Q: What is the starting design, and how does it sit on the target?

A: The target is a plasmid stabilization protein from Candidatus Pacearchaeota, possibly one domain of it, and the binder is a helical minibinder of 77 residues. Every structure and binding outcome here is computed, not measured.

Target: MFQGKEVSVRLSEEADMVYQELNEIVGKEKLKGIDSSFHQTLLRSINRVRDLLKQNPFAGDQVSKRQIPPRYIQKFDVDNAWRIELADRWRLVYTITGNQIEIITFVMDIFDHRDYDKVFGYKH

Starting binder: MITKKKLAEYVEEFLENQTKEIADKIFDELVEFRGLDKEVLEQLADAIFNVQIKDKNSEVYKEDIKEIKEILEILKQ

This is the structural model for those sequences.
Amino acid sequence: MFQGKEVSVRLSEEADMVYQELNEIVGKEKLKGIDSSFHQTLLRSINRVRDLLKQNPFAGDQVSKRQIPPRYIQKFDVDNAWRIELADRWRLVYTITGNQIEIITFVMDIFDHRDYDKVFGYKH
Amino acid sequence: MITKKKLAEYVEEFLENQTKEIADKIFDELVEFRGLDKEVLEQLADAIFNVQIKDKNSEVYKEDIKEIKEILEILKQ
Repeated sequence: MFQGKEVSVRLSEEADMVYQELNEIVGKEKLKGIDSSFHQTLLRSINRVRDLLKQNPFAGDQVSKRQIPPRYIQKFDVDNAWRIELADRWRLVYTITGNQIEIITFVMDIFDHRDYDKVFGYKH
Repeated sequence: MITKKKLAEYVEEFLENQTKEIADKIFDELVEFRGLDKEVLEQLADAIFNVQIKDKNSEVYKEDIKEIKEILEILKQ
């Protein structure tokens, strides 16, 4: 609940694929008695950020409107984008939408710094 | 803990086939492997994970493959 509205966190197909793959690997690791791994650290950070965004959709850093990569506008018809850091130099990119009774944080991408730099135009 | 040579063999197999089976084997071995710097091992795990989920035509996929090959050369030393 944020400012009297219910908040839901939803994932794009691409972000959900990353999340499902991490859950699958972590599930196998736990069955083998592995309690600490790259995947578990990353998955835990994603879950922490999902919980944070349910409490405060504006917790991330806003991307200026001029700097929103065209792929997000073309694919999702968004007018805002936000980013937040995960473990292992991964990033979560989301948009905020909704109506008078709800807020939706829509996670567009979950990817590492290399993907992020390519999408957002960082060269150095 | 496996040897650098055996881990290199698994990484070579991954570069040939990129199956979940060989990737999972590498991930499992990396939990206990201490033959390289931790940050390098984390970079290897990250790159292998990303290769499995990325569009093979993307430039970032190619960069991840390059990184895996570079770490493979370190393992062979």

On binder helix 3, F49 lies among the target's V18, E21, L22, I25, F38, H39 and W90. Helix 2 sets F27 against target H39, while its K20, D24 and D28 form salt bridges. Helix 4 reaches target R114 and K118. Each variant is compared with the reference, the best design up to that point.

Q: What happens with F49L and E63R together?

A: Predicted binding is far weaker, and the binder cannot be placed reliably. Leucine shrinks the ring that filled a largely hydrophobic patch, while arginine reverses the charge that paired with target K118. Either could be responsible.

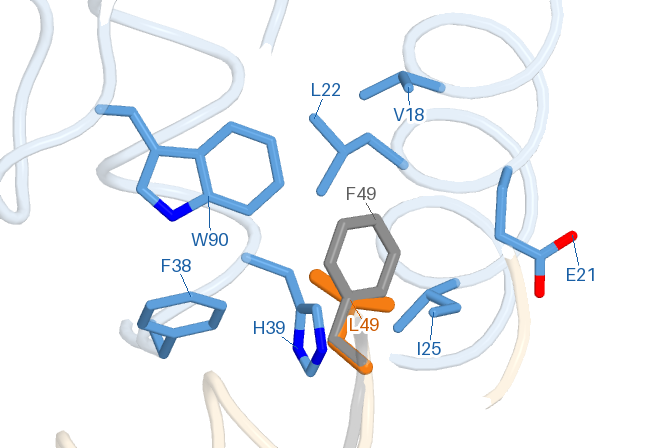
F49L laid onto the earlier pose near target V18, L22, I25 and W90, with the old side chain gray, the new one orange and target residues blue. Each close-up shows one of several predicted models, with close polar atoms joined by dashes; only those that persist from model to model count as bonds in the text.

Q: And F27Q, in helix 2?

A: It ranks far worse, again without a trustworthy pose. The phenylalanine rested against target H39, and a flexible, polar glutamine is probably a poor substitute for that flat face.

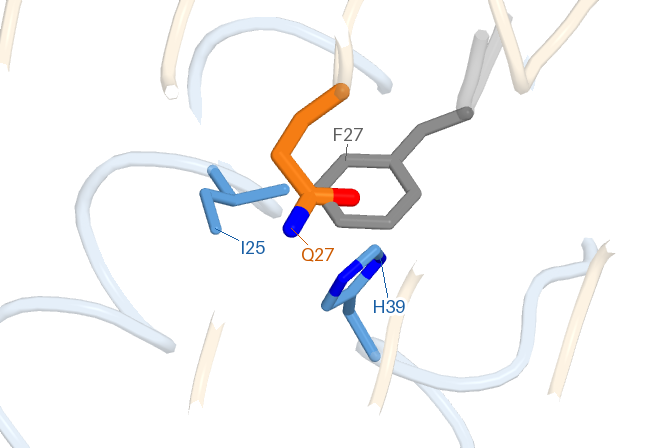
F27Q with target I25 and H39.

Q: How does K20R with I53T fare?

A: The pair is predicted to be very harmful, leaving the binder's position uncertain. K20 formed salt bridges with target E21 and E24, and I53 touched target V18 and E21. Arginine keeps the charge but changes its shape, and threonine offers less hydrophobic surface. Their effects cannot be separated.

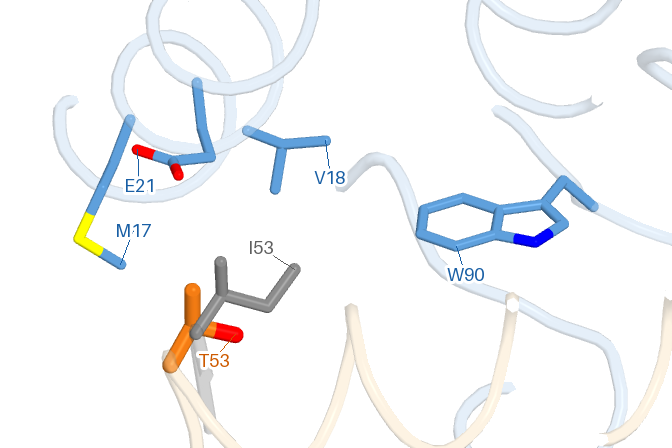
I53T laid onto the earlier pose, beside target M17, V18, E21 and W90.

Q: What about E67D in helix 4?

A: It is predicted to be harmless. The shorter acid still forms the salt bridge to target R114, although binder F49 loses touch with target F38. With no gain, the starting design remains the reference.

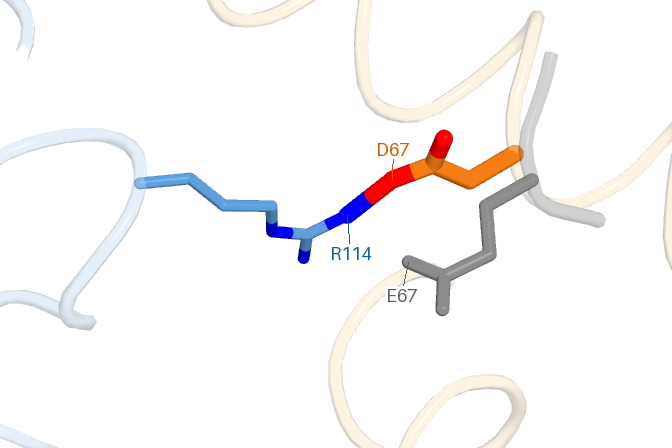
E67D with target R114.

Q: What does Q18P do?

A: It comes out ahead in the prediction and becomes the reference. Neither side chain at this loop position touches the target consistently. Elsewhere, binder E39 gains a salt bridge to target R89 and binder L41 meets target F38, while binder D46 leaves F38 and binder F49 leaves F38 and H39. Proline may stiffen the loop and adjust how the helices sit.

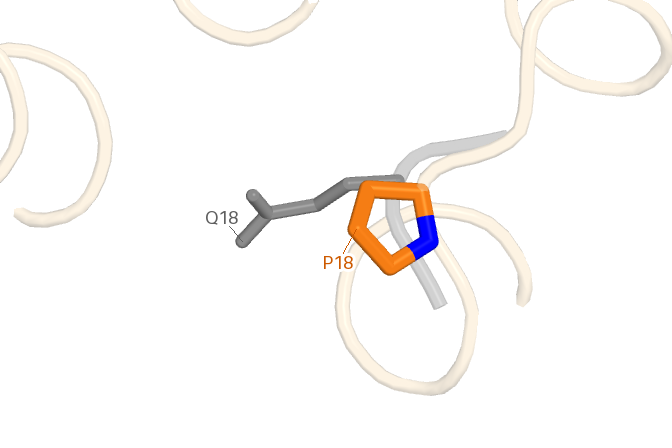
Q18P, with no target residue close enough to draw.

Q: And A47S, in helix 3?

A: The variant is predicted to bind more tightly, so S47 joins P18 in the reference. Alanine had no regular partner, whereas the serine hydroxyl hydrogen-bonds to target R114. That bond plausibly accounts for the gain, even though binder E67 gives up its salt bridge to the same arginine.

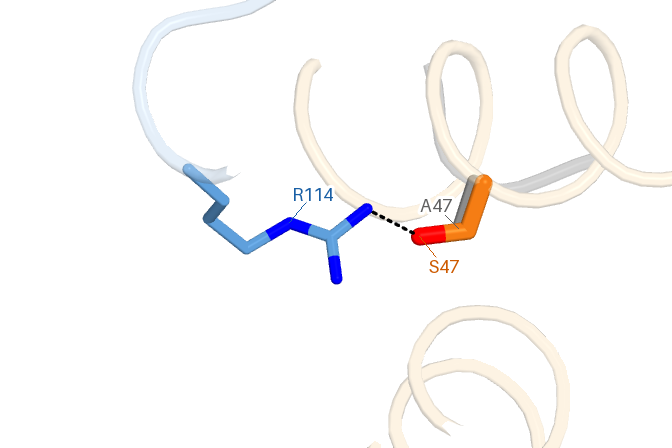
A47S with target R114.

Q: How does D64E compare?

A: It ranks much worse. Binder D64 pairs with target R114 but also lies near the negative target D112. Glutamate keeps both neighbours and comes close to target D115 as well, so added repulsion is a likely cost. Binder K38 and L41 also lose contact with target F38, while binder D46 regains it.

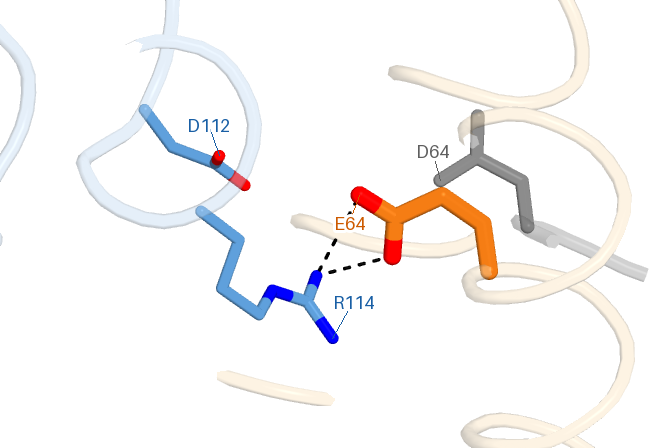
D64E with target D112 and R114.

Q: What about E42I together with F49N?

A: Predicted binding is much weaker, with no dependable pose. Binder E42 touched target F38 and sat near the like-charged D88. F49 covered the patch around target V18, L22, I25 and W90, which a small, polar asparagine should suit poorly. That is the natural suspect, but E42I may contribute.

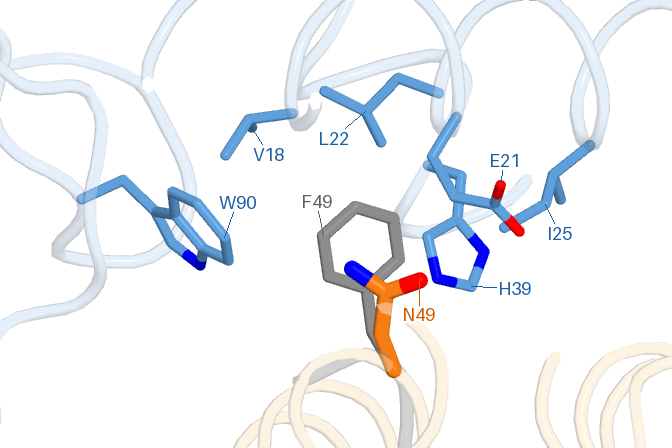
F49N laid onto the earlier pose, among target V18, E21, L22, I25, H39 and W90.

Q: What is the result for F27L?

A: This replacement is predicted to be very harmful. In the current reference, F27 touches target I25 and H39, but leucine reaches only H39. Binder F49 picks up H39, and binder K38 loses target F38. Taken with F27Q, this suggests that the position needs the ring's breadth as well as its hydrophobicity.

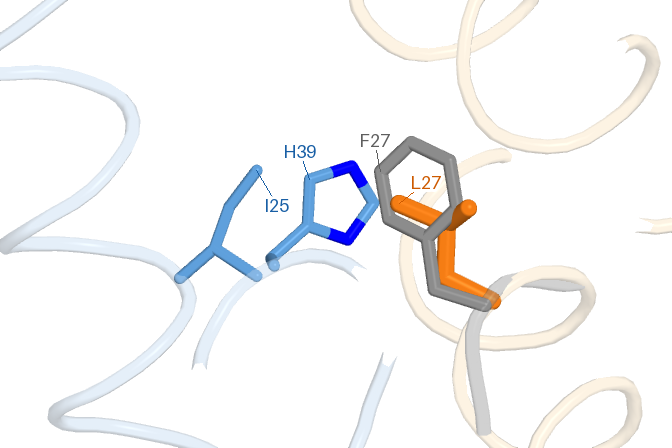
F27L with target I25 and H39.

Q: And D28E, next door?

A: Predicted binding is about the same, and the reference stands. Glutamate keeps the salt bridge to target K32. It escapes the nearby negative charge of target E29 but no longer nestles against K32 and I34, so the changes may cancel.

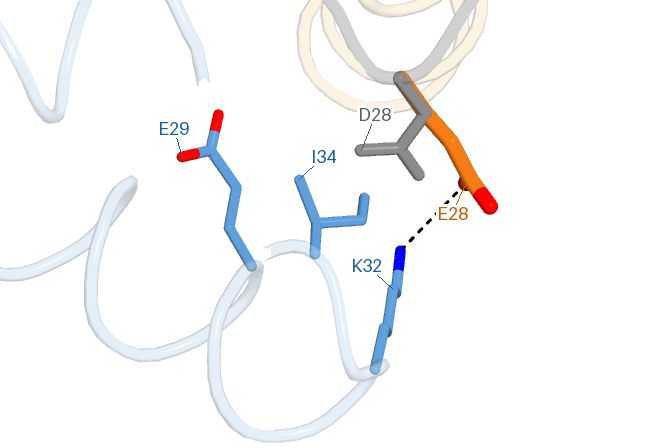
D28E with target E29, K32 and I34.

Q: What if D28E is combined with E39Q?

A: The combination comes out behind in the prediction. Binder E28 again pairs with target K32, but the uncharged Q39 only grazes target R89, where glutamate made firmer contact. Binder K38 also leaves target F38. Since D28E alone was neutral, the cost seems to come from E39Q or from the pairing.

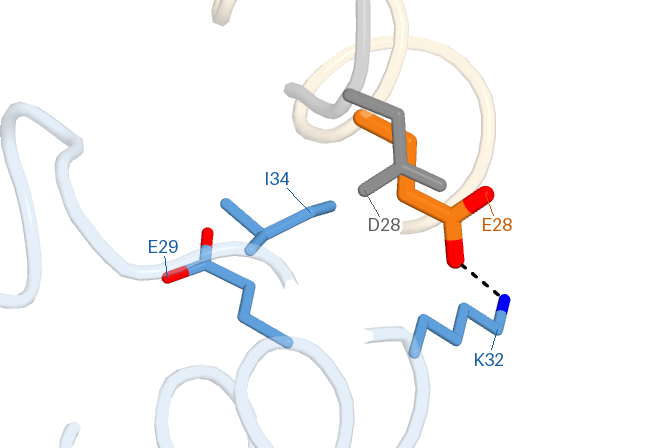
D28E in the double variant, with target E29, K32 and I34.

Q: How do D46S and V60Y do together?

A: Predicted binding is stronger, and both enter the reference. Serine at helix 3 position 46 keeps the hydrogen bond and contact with target W90 while removing a negative charge beside target D112. Binder Q43 now hydrogen-bonds to that aspartate.

In helix 4, valine touched only target K118. Tyrosine spreads across target D115, K118 and V119 and hydrogen-bonds to R71. Less repulsion and broader contact are both plausible benefits, but neither replacement is isolated.

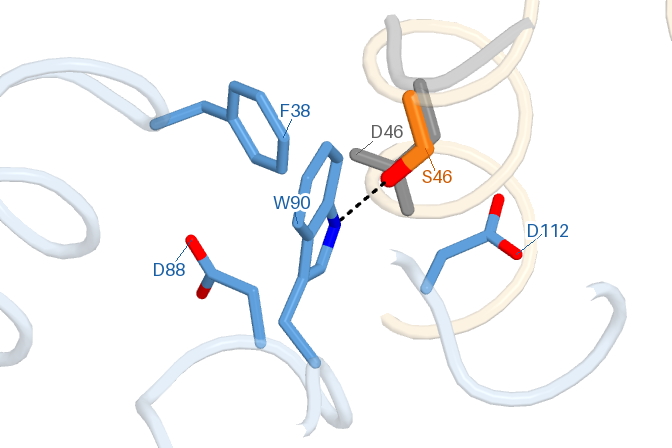
D46S with target F38, D88, W90 and D112.

Q: What does E39Q do alone on this reference?

A: It ranks about the same and is not kept. Glutamine lies against target R89 as glutamate did, so the charge appears dispensable here. The earlier loss may have depended on D28E or on the older reference.

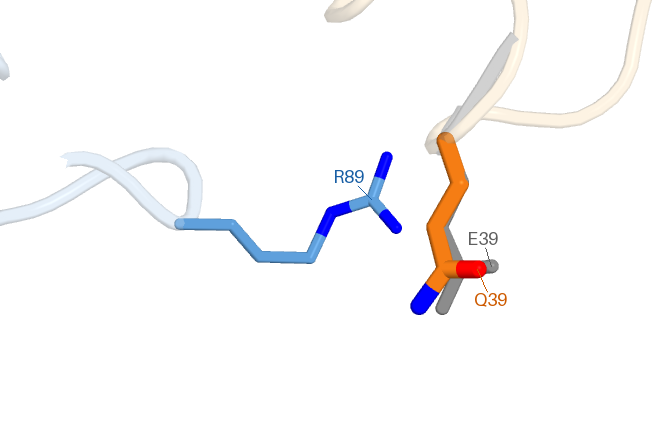
E39Q with target R89.

Q: And N50K, in helix 3?

A: The variant is predicted to bind more weakly. Asparagine hydrogen-bonded to target D112. Lysine forms salt bridges to target D112 and D115 and touches W90, which looks attractive. However, binder Y60 loses target D115, binder Q43 loses its hydrogen bond to target H113, and binder E39 leaves target R89. The longer side chain may disturb more than it adds.

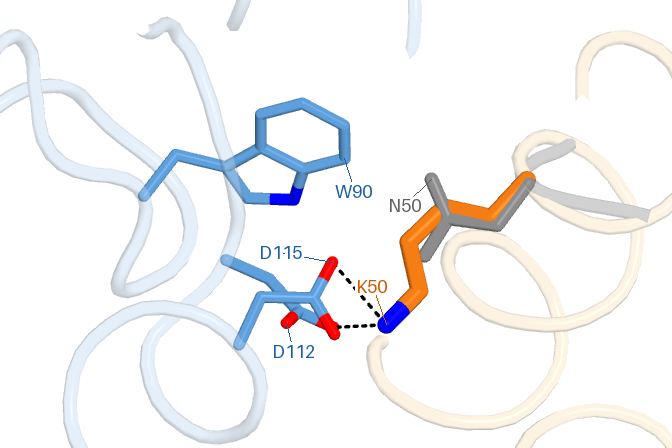
N50K with target W90, D112 and D115.

Q: How does I53L fare?

A: The prediction shows no real change, so isoleucine stays. Leucine, similar in size and equally nonpolar, touches the same target V18 and E21. Binder E39 and Q43 lose contact with target R89 and R114, respectively, at no evident cost.

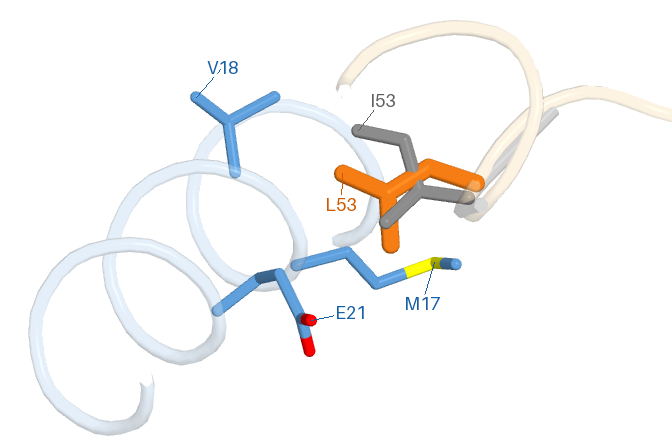
I53L with target M17, V18 and E21.

Q: What about F27T with E39Q?

A: Together they rank far worse. Threonine still touches target H39, but offers much less surface than the ring. Binder Q39 only brushes target R89, and binder S46 shifts its close contact from target W90 to F38. E39Q alone was harmless on this reference, which points to F27T and agrees with the other replacements of F27.

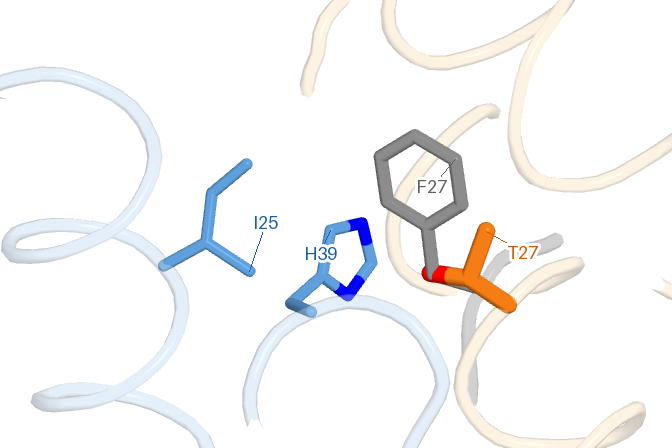
F27T with target I25 and H39.

Q: What happens with E42Q?

A: It comes out behind in the prediction. Binder E42 sat near the negative target D88, and glutamine trades that apparent repulsion for a hydrogen bond and direct contact. These contacts look favorable and do not explain the loss.

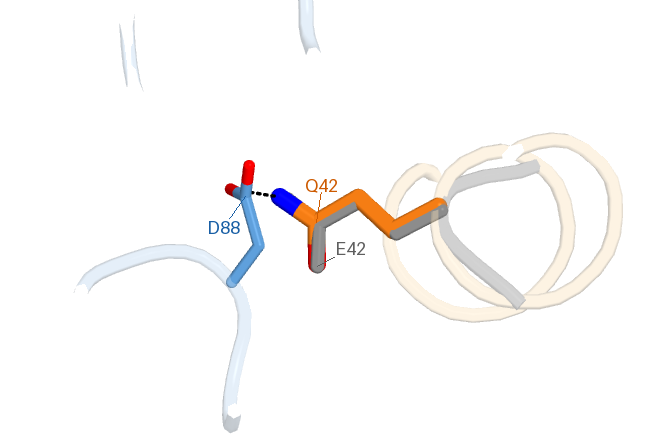
E42Q with target D88.

Q: And I53M?

A: It ranks level with the reference and is not adopted. Isoleucine touched target V18 and E21, whereas methionine has no consistent partner, and the binder takes a different pose. The tie therefore says little about whether methionine fits the original site.

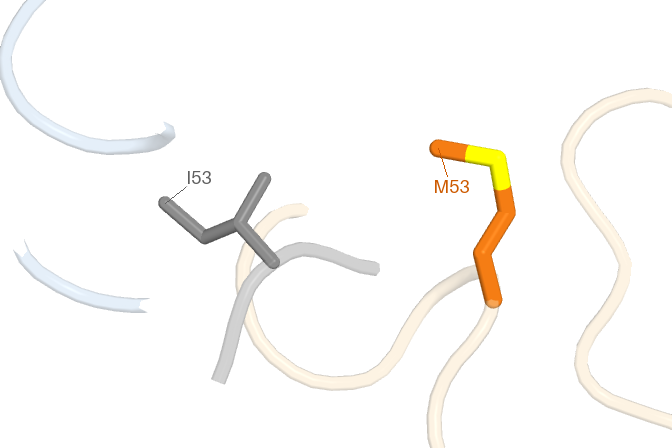
I53M with the old binder laid onto the new pose and no target residue close enough to draw.

Q: How does S46L with E67D compare?

A: Predicted binding is far weaker. Leucine still touches target W90 but cannot make serine's hydrogen bond, and binder Q43 loses its hydrogen bonds to target D112 and H113. Binder D67 keeps the salt bridge to target R114 that E67 makes in this reference, though with less close contact. E67D was harmless in the starting design, so S46L is the likelier cause, but it is not isolated.

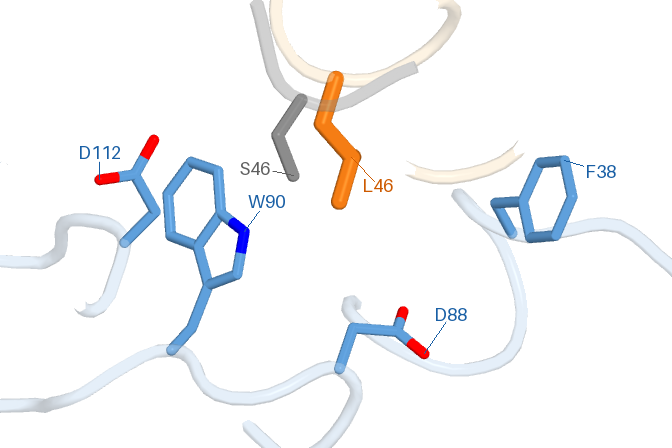
S46L with target F38, D88, W90 and D112.

Q: Which design is best overall?

A: The one carrying Q18P, D46S, A47S and V60Y. It ranks far better than the start, and its interface is predicted with confidence.

Final binder: MITKKKLAEYVEEFLENPTKEIADKIFDELVEFRGLDKEVLEQLASSIFNVQIKDKNSEYYKEDIKEIKEILEILKQ

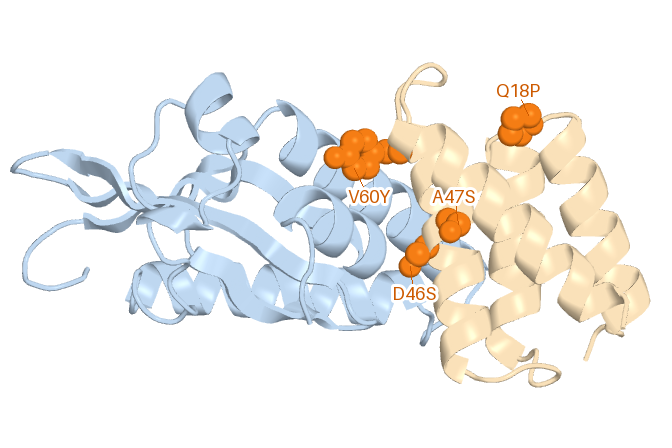
The final complex, with the target pale blue, the binder pale orange and the side chains that differ from the start as orange spheres.

Q: What does this target want from a binder?

A: The predictions favor phenylalanine at binder position 27, against target H39, where every substitute fared badly. They also favor keeping F49 over target V18, L22, I25 and W90, although it was only replaced alongside other changes. At the edge of that patch, binder position 53 accepts isoleucine or leucine.

Near target W90 and D112, they favor small, neutral hydrogen-bonding residues, namely binder S46 and N50, supported by Q43. The gain with S46 is shared with binder Y60, whose ring covers target D115, K118 and V119. Binder P18 and S47 each help in the prediction, although the bond from S47 to target R114 is not among the final design's steady contacts.

Around these, the favored design keeps salt bridges from binder K20, D24, D28, K54 and E67, and either acid serves when position 28 or 67 is changed alone. The predictions argue against lengthening binder D64 toward the target's aspartates, placing lysine at 50, neutralizing E42 with glutamine and, less certainly, putting leucine at 46. As N50K and E42Q show, a new salt bridge or hydrogen bond does not guarantee stronger predicted binding.